Scientist: The target is L-2-amino-thiazoline-4-carboxylic acid hydrolase from Thermofilum, possibly just one domain: MTCVSEDFLARIISILYQKLTLSAGQIAIASRVLAQEAFEEKAKEGKRSLDEAIRLATHYLGVSAEYSKENDALKISISPKQNVCPLQEICPLPFFYSEAINLLSEWKSYPIRSSNNKLVETSSGKCFFQLRLYGD

The starting design is a 66-residue minibinder: SRERRVRDAIEHAPDNPDDAVELMYFLMRDNGISPTSAQLADVAARVKAKGLSPDTLREIYEELVD

Predicted complex (target, then binder):
């Protein structure tokens, strides 16, 4: 449990991006570093399935998520979503999931922007994003 | 293979300089390398100077992974 709400932290990050020198790339890289810290030890236990890697990431975040895999794309939706997200353009979640998958499973993945050039789309209170999957 | 991933990732890279720095972070991590802040700053500077293109990203990748 933190001393501040998630919305408060999201708004602080948004202000750092909008009003100070924090870049979107730095936010994305920070998300990957967090996933590395969260899953470094579990990754040493061996590679697990894509499904289990996604579940571990989802559990860490404390959210509800659904996903589907179509060929080389992984579509992830996060719910419940209460309000408009202040981080939509710079959302850290696609990069967090990407790094978690890359560490915990045999798959490699990288976020895809939508046809609207958006990292994350929102609809019906859910946030949606996609990762390209590279598997052997 | 890693080479196929690298080629695909570079070809699908967006027009955003910040995304290029993050992409290079991903590609270096895919090679088992933890990029330094100086390396990431160098990527940013080179993209700004030469523009964002697959050839530029490939050149940077080969230099940083080599």
């Amino acid at each position: 449990m933190t001393c501040v709400s998630e919305d408060f932290l999201a708004r602080i990050i948004s202000i750092l991006y909008q009003k100070l020198t924090l870049s979107a790339g730095q936010i994305a890289i920070a998300s990957r570093v967090l996933a590395q810290e969260a899953f470094e030890e579990k990754a040493k236990e061996g590679k697990r399935s894509l499904d289990e890697a996604i579940r571990l990431a989802t559990h860490y975040l404390g959210v509800s998520a659904e996903y589907s895999k179509e060929n080389d794309a992984l579509k992830i939706s996060i719910s419940p979503k209460q309000n408009v997200c202040p981080l939509q353009e710079i959302c850290p979640l696609p990069f967090f999931y990407s790094e978690a998958i890359n560490l915990l499973s045999e798959w490699k993945s990288y976020p895809i922007r939508s046809s609207n050039n958006k990292l994350v789309e929102t609809s019906s209170g859910k946030c949606f994003f996609q990762l390209r999957l590279y598997g052997d | 293979s890693r080479e196929r991933r690298v080629r695909d990732a570079i070809e699908h890279a967006p027009d955003n300089p910040d995304d290029a720095v993050e992409l290079m972070y991903f590609l270096m991590r895919d090679n088992g390398i933890s990029p330094t802040s100086a390396q990431l700053a160098d990527v940013a500077a080179r993209v700004k100077a030469k523009g964002l293109s697959p050839d530029t990203l490939r050149e940077i990748y080969e230099e940083l992974v080599d």

How does it sit?

Colleague: Its first helix lays Arg5 and Asp8 against target Tyr134. Its second helix sets Glu22, Leu23, Tyr25 and Phe26 on a patch around target Ile29, Arg32 and Tyr110. All structures and outcomes here are model predictions, untested by experiment. Each design edits the parent sequence, meaning the best so far.

Scientist: Binder Leu40, in the third helix, rests on target Ile29. After Leu40Val, does predicted binding go down?

Colleague: No, it stays about level, and the parent sequence stands. The shorter valine only grazes Ile29, suggesting that this contact contributes little.

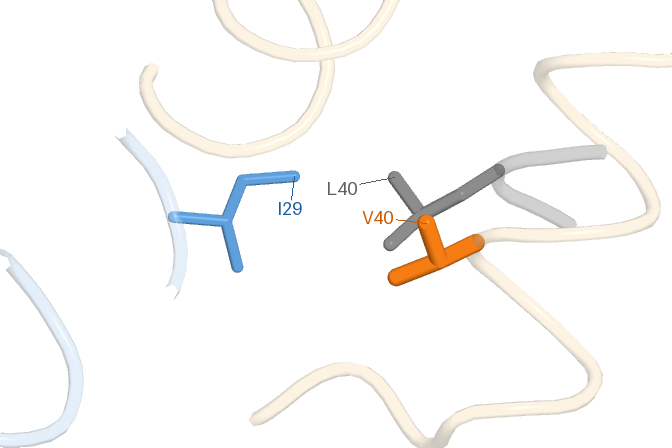
Leu40Val beside target Ile29, with the old side chain gray, the new one orange and target residues blue. These views use one predicted model apiece and draw its polar contacts as dashes; some don't hold up in repeat predictions, and the text doesn't count them.

Scientist: Binder Arg5 touches target Lys108 and Tyr134, Asp8 bonds to target Arg132 and Tyr134, Pro14 grazes target Arg113, and Leu23 meets target Tyr110. Would Arg5Pro/Asp8Phe/Pro14Ile/Leu23Phe beat the parent sequence?

Colleague: Probably not; it is predicted to fall far short. No reliable pose emerges. Proline may disturb the first helix, and phenylalanine cannot make aspartate's polar bonds, but the edits' effects can't be separated.

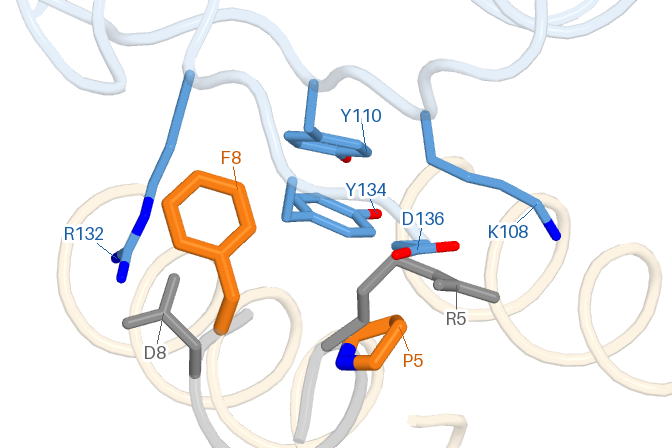
Asp8Phe and Arg5Pro with target Lys108, Arg132 and Tyr134.

Scientist: Ala9, in the binder's first helix, scarcely reaches target Tyr134. How would binding shift with Ala9Leu?

Colleague: It is predicted to strengthen, and Leu9 joins the parent sequence. Leucine lies against both target Tyr110 and Tyr134, probably filling space between the rings that alanine leaves empty.

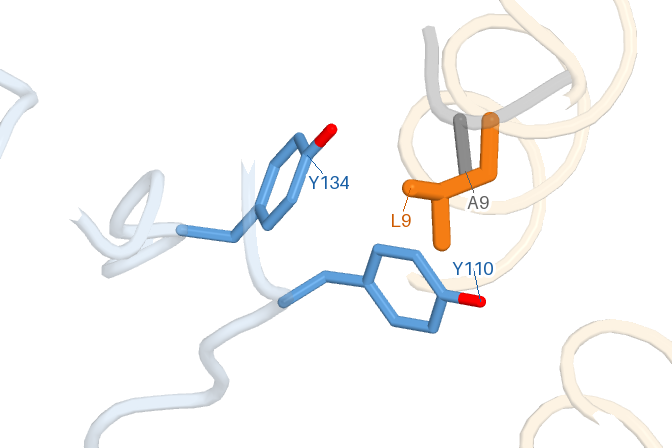
Ala9Leu with target Tyr110 and Tyr134.

Scientist: Binder Leu23 leans on target Tyr110. After Leu23Phe alone, does predicted binding drop?

Colleague: Yes, it drops. Phenylalanine still meets Tyr110, but binder Leu9 loses that ring, and binder Asp8 loses its bonds to target Arg132 and Tyr134. The extra bulk may displace the first helix, outweighing gains such as a salt bridge from binder Arg5 to target Asp136.

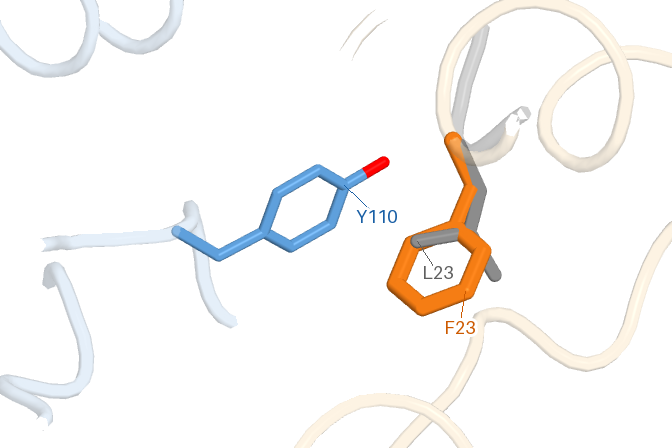
Leu23Phe beside target Tyr110.

Scientist: Binder Glu22 forms a salt bridge with target Arg32, hydrogen-bonds to target Tyr110, and touches target Ala28, Ile29 and Phe95. If built, would Glu22Arg bind better than the parent sequence?

Colleague: Probably not; the prediction is weaker binding. Arginine touches target Ala24, Ala28 and Phe95, but loses both polar bonds and brings its positive charge near target Arg113, which likely repels it. Binder Arg29 also loses its contacts with target Gln36 and Glu99.

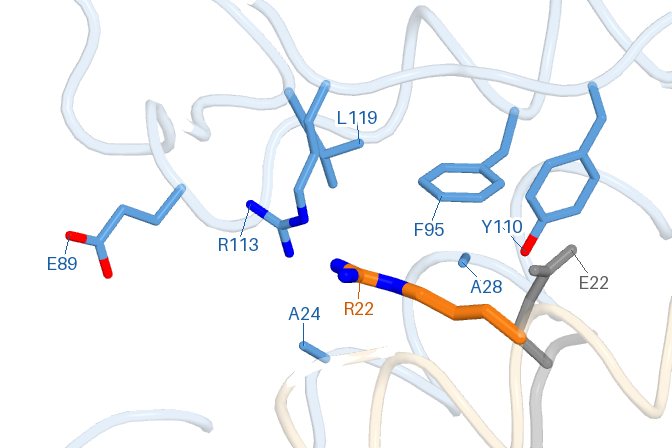
Glu22Arg with target Ala24, Ala28, Phe95, Tyr110 and Arg113.

Scientist: Binder Leu9 touches both target tyrosines, Asp18 meets target Ser23, and Glu22 and Phe26 both contact target Arg32 and Tyr110. How would binding shift with Leu9Lys/Asp18Thr/Glu22Ile/Phe26Ser?

Colleague: It is expected to weaken greatly, with no dependable placement on the target. Giving up hydrophobic packing and a salt bridge together is a plausible cause.

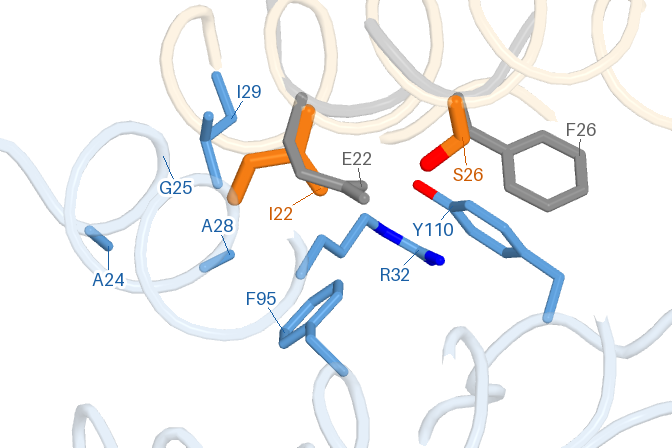
Glu22Ile and Phe26Ser, laid onto the parent sequence's pose, with target Arg32, Phe95 and Tyr110.

Scientist: Glu22Tyr replaces only the binder glutamate linking target Arg32 and Tyr110. Does modelled binding go down?

Colleague: Yes, sharply, and the pose becomes uncertain. Tyrosine can hydrogen-bond, but it lacks the negative charge and may be too bulky here.

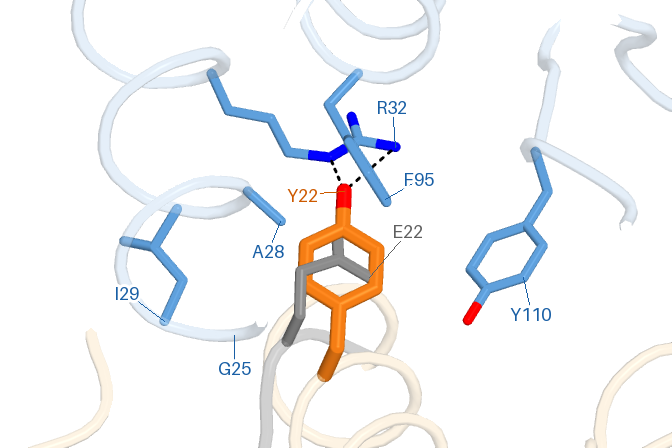
Glu22Tyr with target Ile29, Arg32, Phe95 and Tyr110.

Scientist: Phe26, in the binder's second helix, lies against target Arg32 and Tyr110. Would a Phe26Val design outdo the parent sequence?

Colleague: Most likely, yes. Predicted binding improves, and Val26 is carried forward. Valine keeps the same two partners, so the contacts alone don't explain the gain; a compact nonpolar group may simply fit more easily.

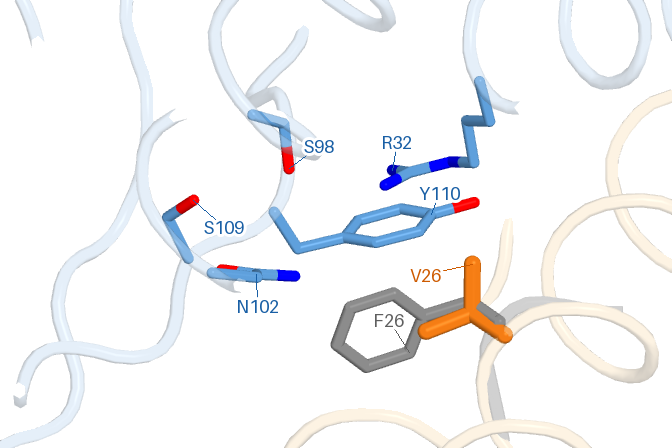
Phe26Val with target Arg32, Asn102 and Tyr110.

Scientist: Binder Asp19 forms a salt bridge with target Arg113, while binder Arg4, Arg46 and Val47 have no lasting target contact. What would Arg4Lys/Asp19Glu/Arg46Lys/Val47Ile do to binding?

Colleague: It is predicted to strengthen it, so all four edits enter the parent sequence. Glu19 keeps the bridge and the others stay off the interface. Glutamate's longer reach might help, but no edit can be credited individually.

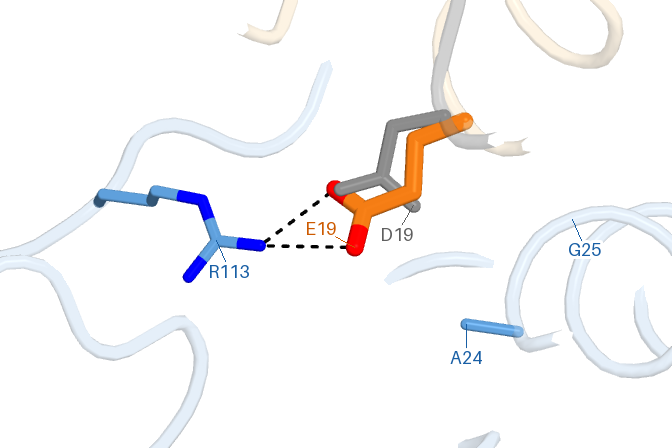
Asp19Glu with target Ala24, Gly25 and Arg113.

Scientist: Asp18, early in the binder's second helix, sits against target Ser23. After Asp18Tyr, does computed binding fall?

Colleague: Yes, it falls. Tyrosine still touches Ser23, leaving the cause unclear. A small acidic group may better suit the adjacent start of a target helix, where backbone amides are exposed.

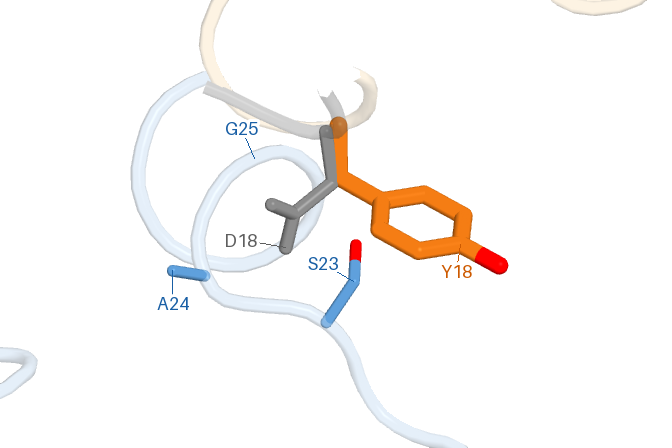
Asp18Tyr with target Ser23, Ala24 and Gly25.

Scientist: Binder Glu22 still bonds to target Arg32 and Tyr110. Would Glu22Arg beat the parent sequence now that its neighbours have changed?

Colleague: Probably not; here it is predicted to fall far short, without a trustworthy pose. The likely problem is again a positive charge between target Arg32 and Arg113.

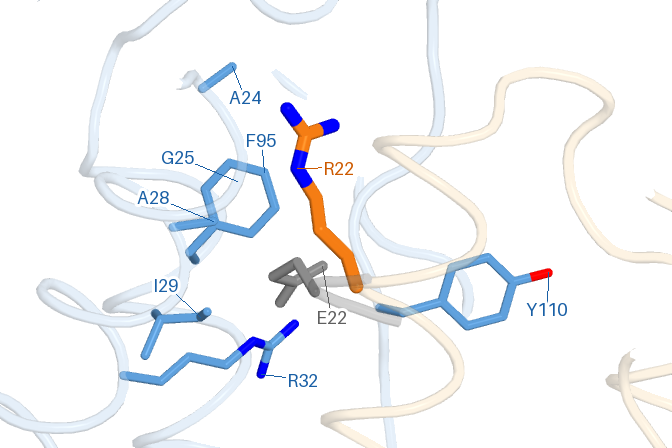
Glu22Arg with target Ala28, Arg32, Phe95 and Tyr110.

Scientist: Ser34 lies in a binder loop with no regular target partner. How would binding respond to Ser34Lys?

Colleague: It would probably not shift, by the prediction, so Ser34 stays. Lysine finds no steady partner either, which likely explains the indifference.

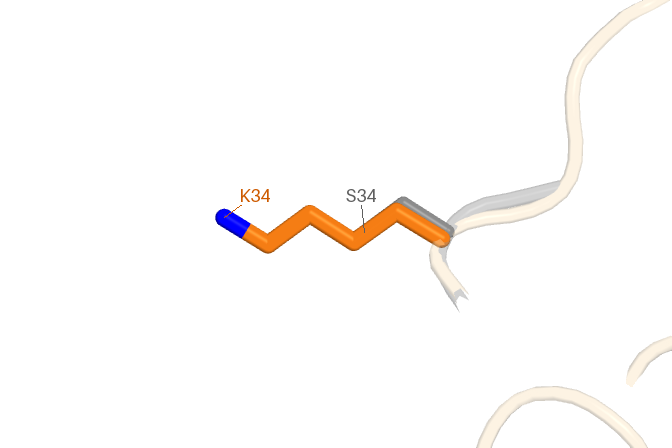
Ser34Lys, with no target residue near enough to draw.

Scientist: Asp18Leu changes the binder residue resting on target Ser23. Does predicted binding go down?

Colleague: Yes, by a large margin, and the binder has no clear placement. Both leucine and tyrosine are larger and uncharged, which suggests that aspartate's size or charge matters more than its modest contact implies.

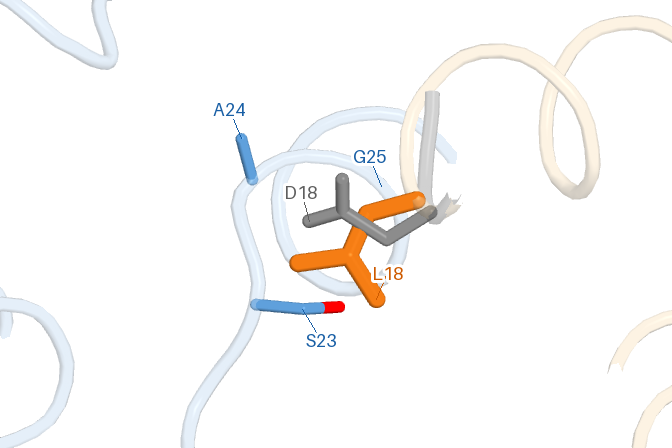
Asp18Leu, laid onto the parent sequence's pose, with target Ser23, Ala24 and Gly25.

Scientist: Binder Glu19 pairs with target Arg113. If built, would Glu19Gln surpass the parent sequence?

Colleague: Probably not; they are predicted to be about even, and Glu19 stays. Glutamine loses the salt bridge and only brushes target Gly25, Phe95, Tyr110 and Arg113. That bridge therefore seems dispensable.

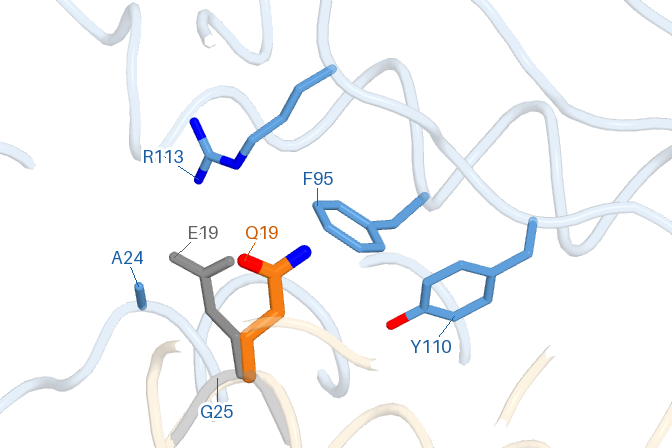
Glu19Gln with target Gly25, Phe95, Tyr110 and Arg113.

Scientist: Binder Leu23 contacts target Tyr110, while Asp42, Val43 and Ile47 in the binder's third helix have no steady target contact. How would binding change with Leu23Phe/Asp42Glu/Val43Ile/Ile47Val?

Colleague: It is expected to weaken severely, with no convincing pose. Leu23Phe is unfavorable alone in an earlier parent sequence, and the other edits may add to that by altering the binder's own packing.

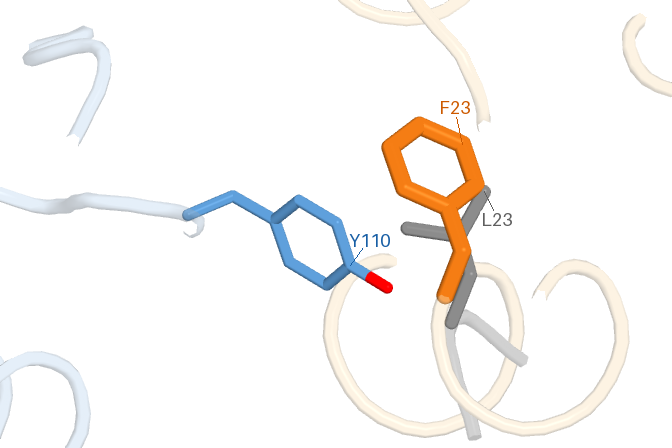
Leu23Phe next to target Tyr110.

Scientist: Binder Ser1 grazes target Asp136, Arg5 and Leu9 share target Tyr134, and Glu22 holds target Arg32 and Tyr110. After Ser1Thr/Arg5Thr/Leu9Pro/Glu22Pro, does modelled binding decline?

Colleague: Yes, steeply, and the pose is unresolved. Proline lacks the backbone hydrogen that helices rely on, so one in each contacting helix probably distorts both while removing useful side chains.

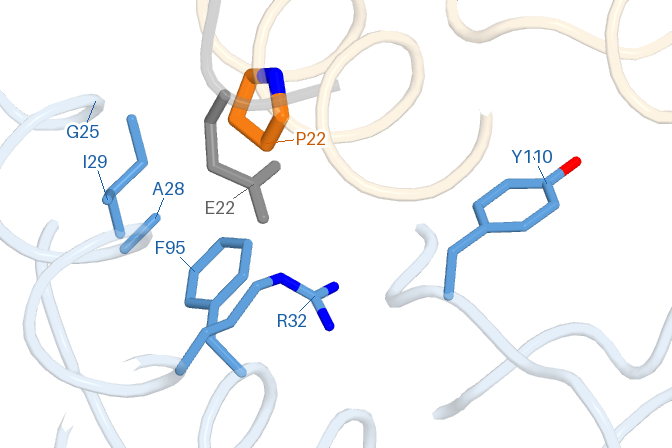
Glu22Pro with target Ile29, Arg32, Phe95 and Tyr110.

Scientist: Besides its polar bonds, binder Glu22 nestles against target Ala28, Ile29 and Phe95. Would Glu22Met bind better than the parent sequence?

Colleague: Probably not; it is predicted to be far worse, with no reliable pose. Methionine is similarly long and flexible but has no carboxylate, suggesting that packing alone is insufficient here.

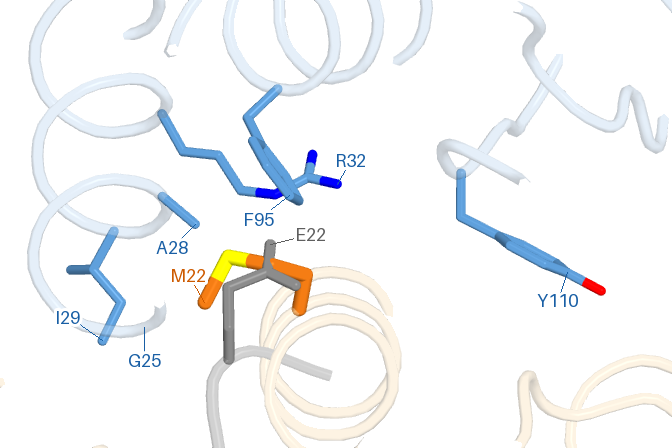
Glu22Met with target Ala28, Ile29, Arg32, Phe95 and Tyr110.

Scientist: Binder Val26 touches target Arg32 and Tyr110. How would binding shift with Val26Glu?

Colleague: It is predicted to weaken greatly. Glutamate keeps both contacts, adding a salt bridge to Arg32 and a hydrogen bond to target Asn102, but it lies near target Glu99. That repulsion, and the cost of partly burying a charge, probably outweigh the new bonds.

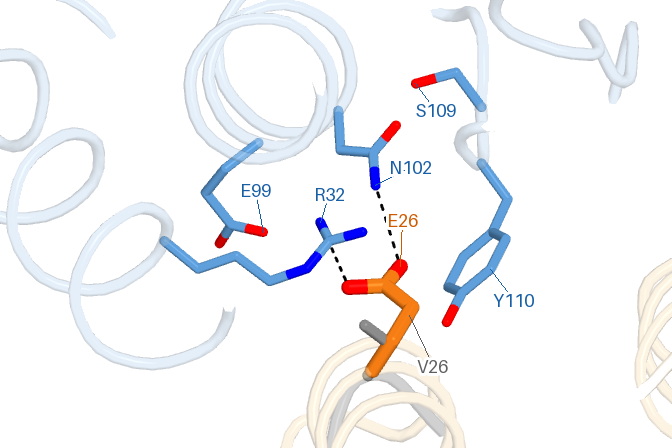
Val26Glu with target Arg32, Glu99, Asn102 and Tyr110.

Scientist: Binder Asp8 bonds to target Tyr134, Glu22 to target Arg32 and Tyr110, and Tyr25 to target Gln36, which binder Arg29 also touches. After Asp8Glu/Glu22Leu/Tyr25Arg/Arg29Lys, does predicted binding go down?

Colleague: Yes, heavily, and no clear pose remains. Losing Glu22 could be enough, judging from its single edits, though binder Arg25 may also repel target Arg32.

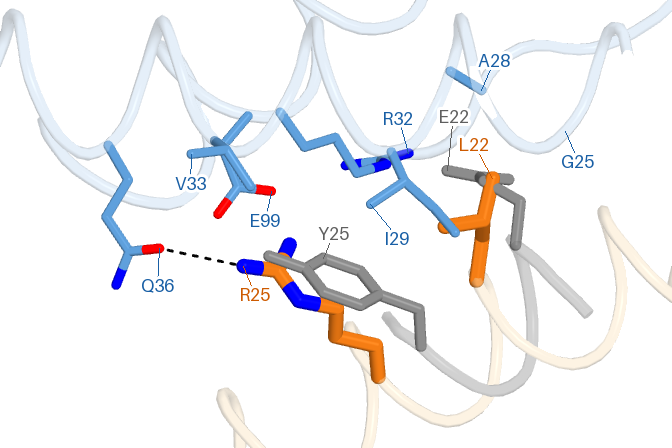
Glu22Leu and Tyr25Arg with target Ile29, Arg32 and Gln36.

Scientist: Which design is best overall?

Colleague: The one carrying Arg4Lys/Ala9Leu/Asp19Glu/Phe26Val/Arg46Lys/Val47Ile. It is predicted to bind far better than the start, with a confidently modelled interface.

Its sequence is: SREKRVRDLIEHAPDNPDEAVELMYVLMRDNGISPTSAQLADVAAKIKAKGLSPDTLREIYEELVD

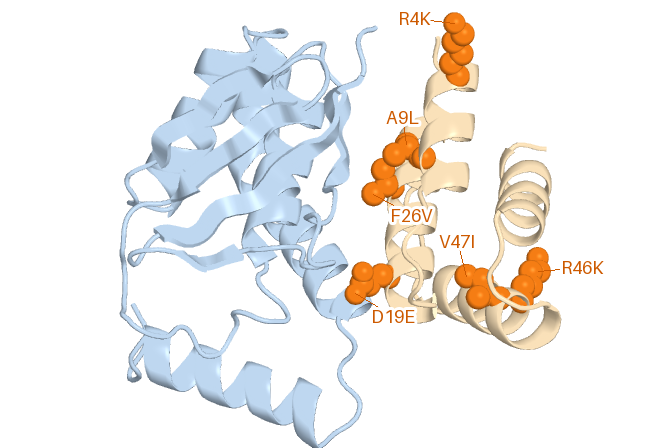
The final complex, with the target pale blue, the binder pale orange and side chains that differ from the start as orange spheres.

Scientist: So what does this target want from a binder?

Colleague: The predictions favor glutamate at binder position 22, linking target Arg32 and Tyr110; every replacement tried fares worse. Around it they favor moderately sized nonpolar binder residues against Tyr110: Leu9, which also reaches target Tyr134, Leu23 and Val26. Binder position 18 does best with aspartate, while 19 accepts glutamate or glutamine. Binder Arg5 and Asp8 on target Tyr134, and binder Tyr25 and Arg29 on target Gln36, complete the interface, though none is edited alone.

The predictions argue against phenylalanine at binder position 23 or 26, an acid at 26 near target Glu99, large uncharged groups at 18, and probably proline within the contacting helices.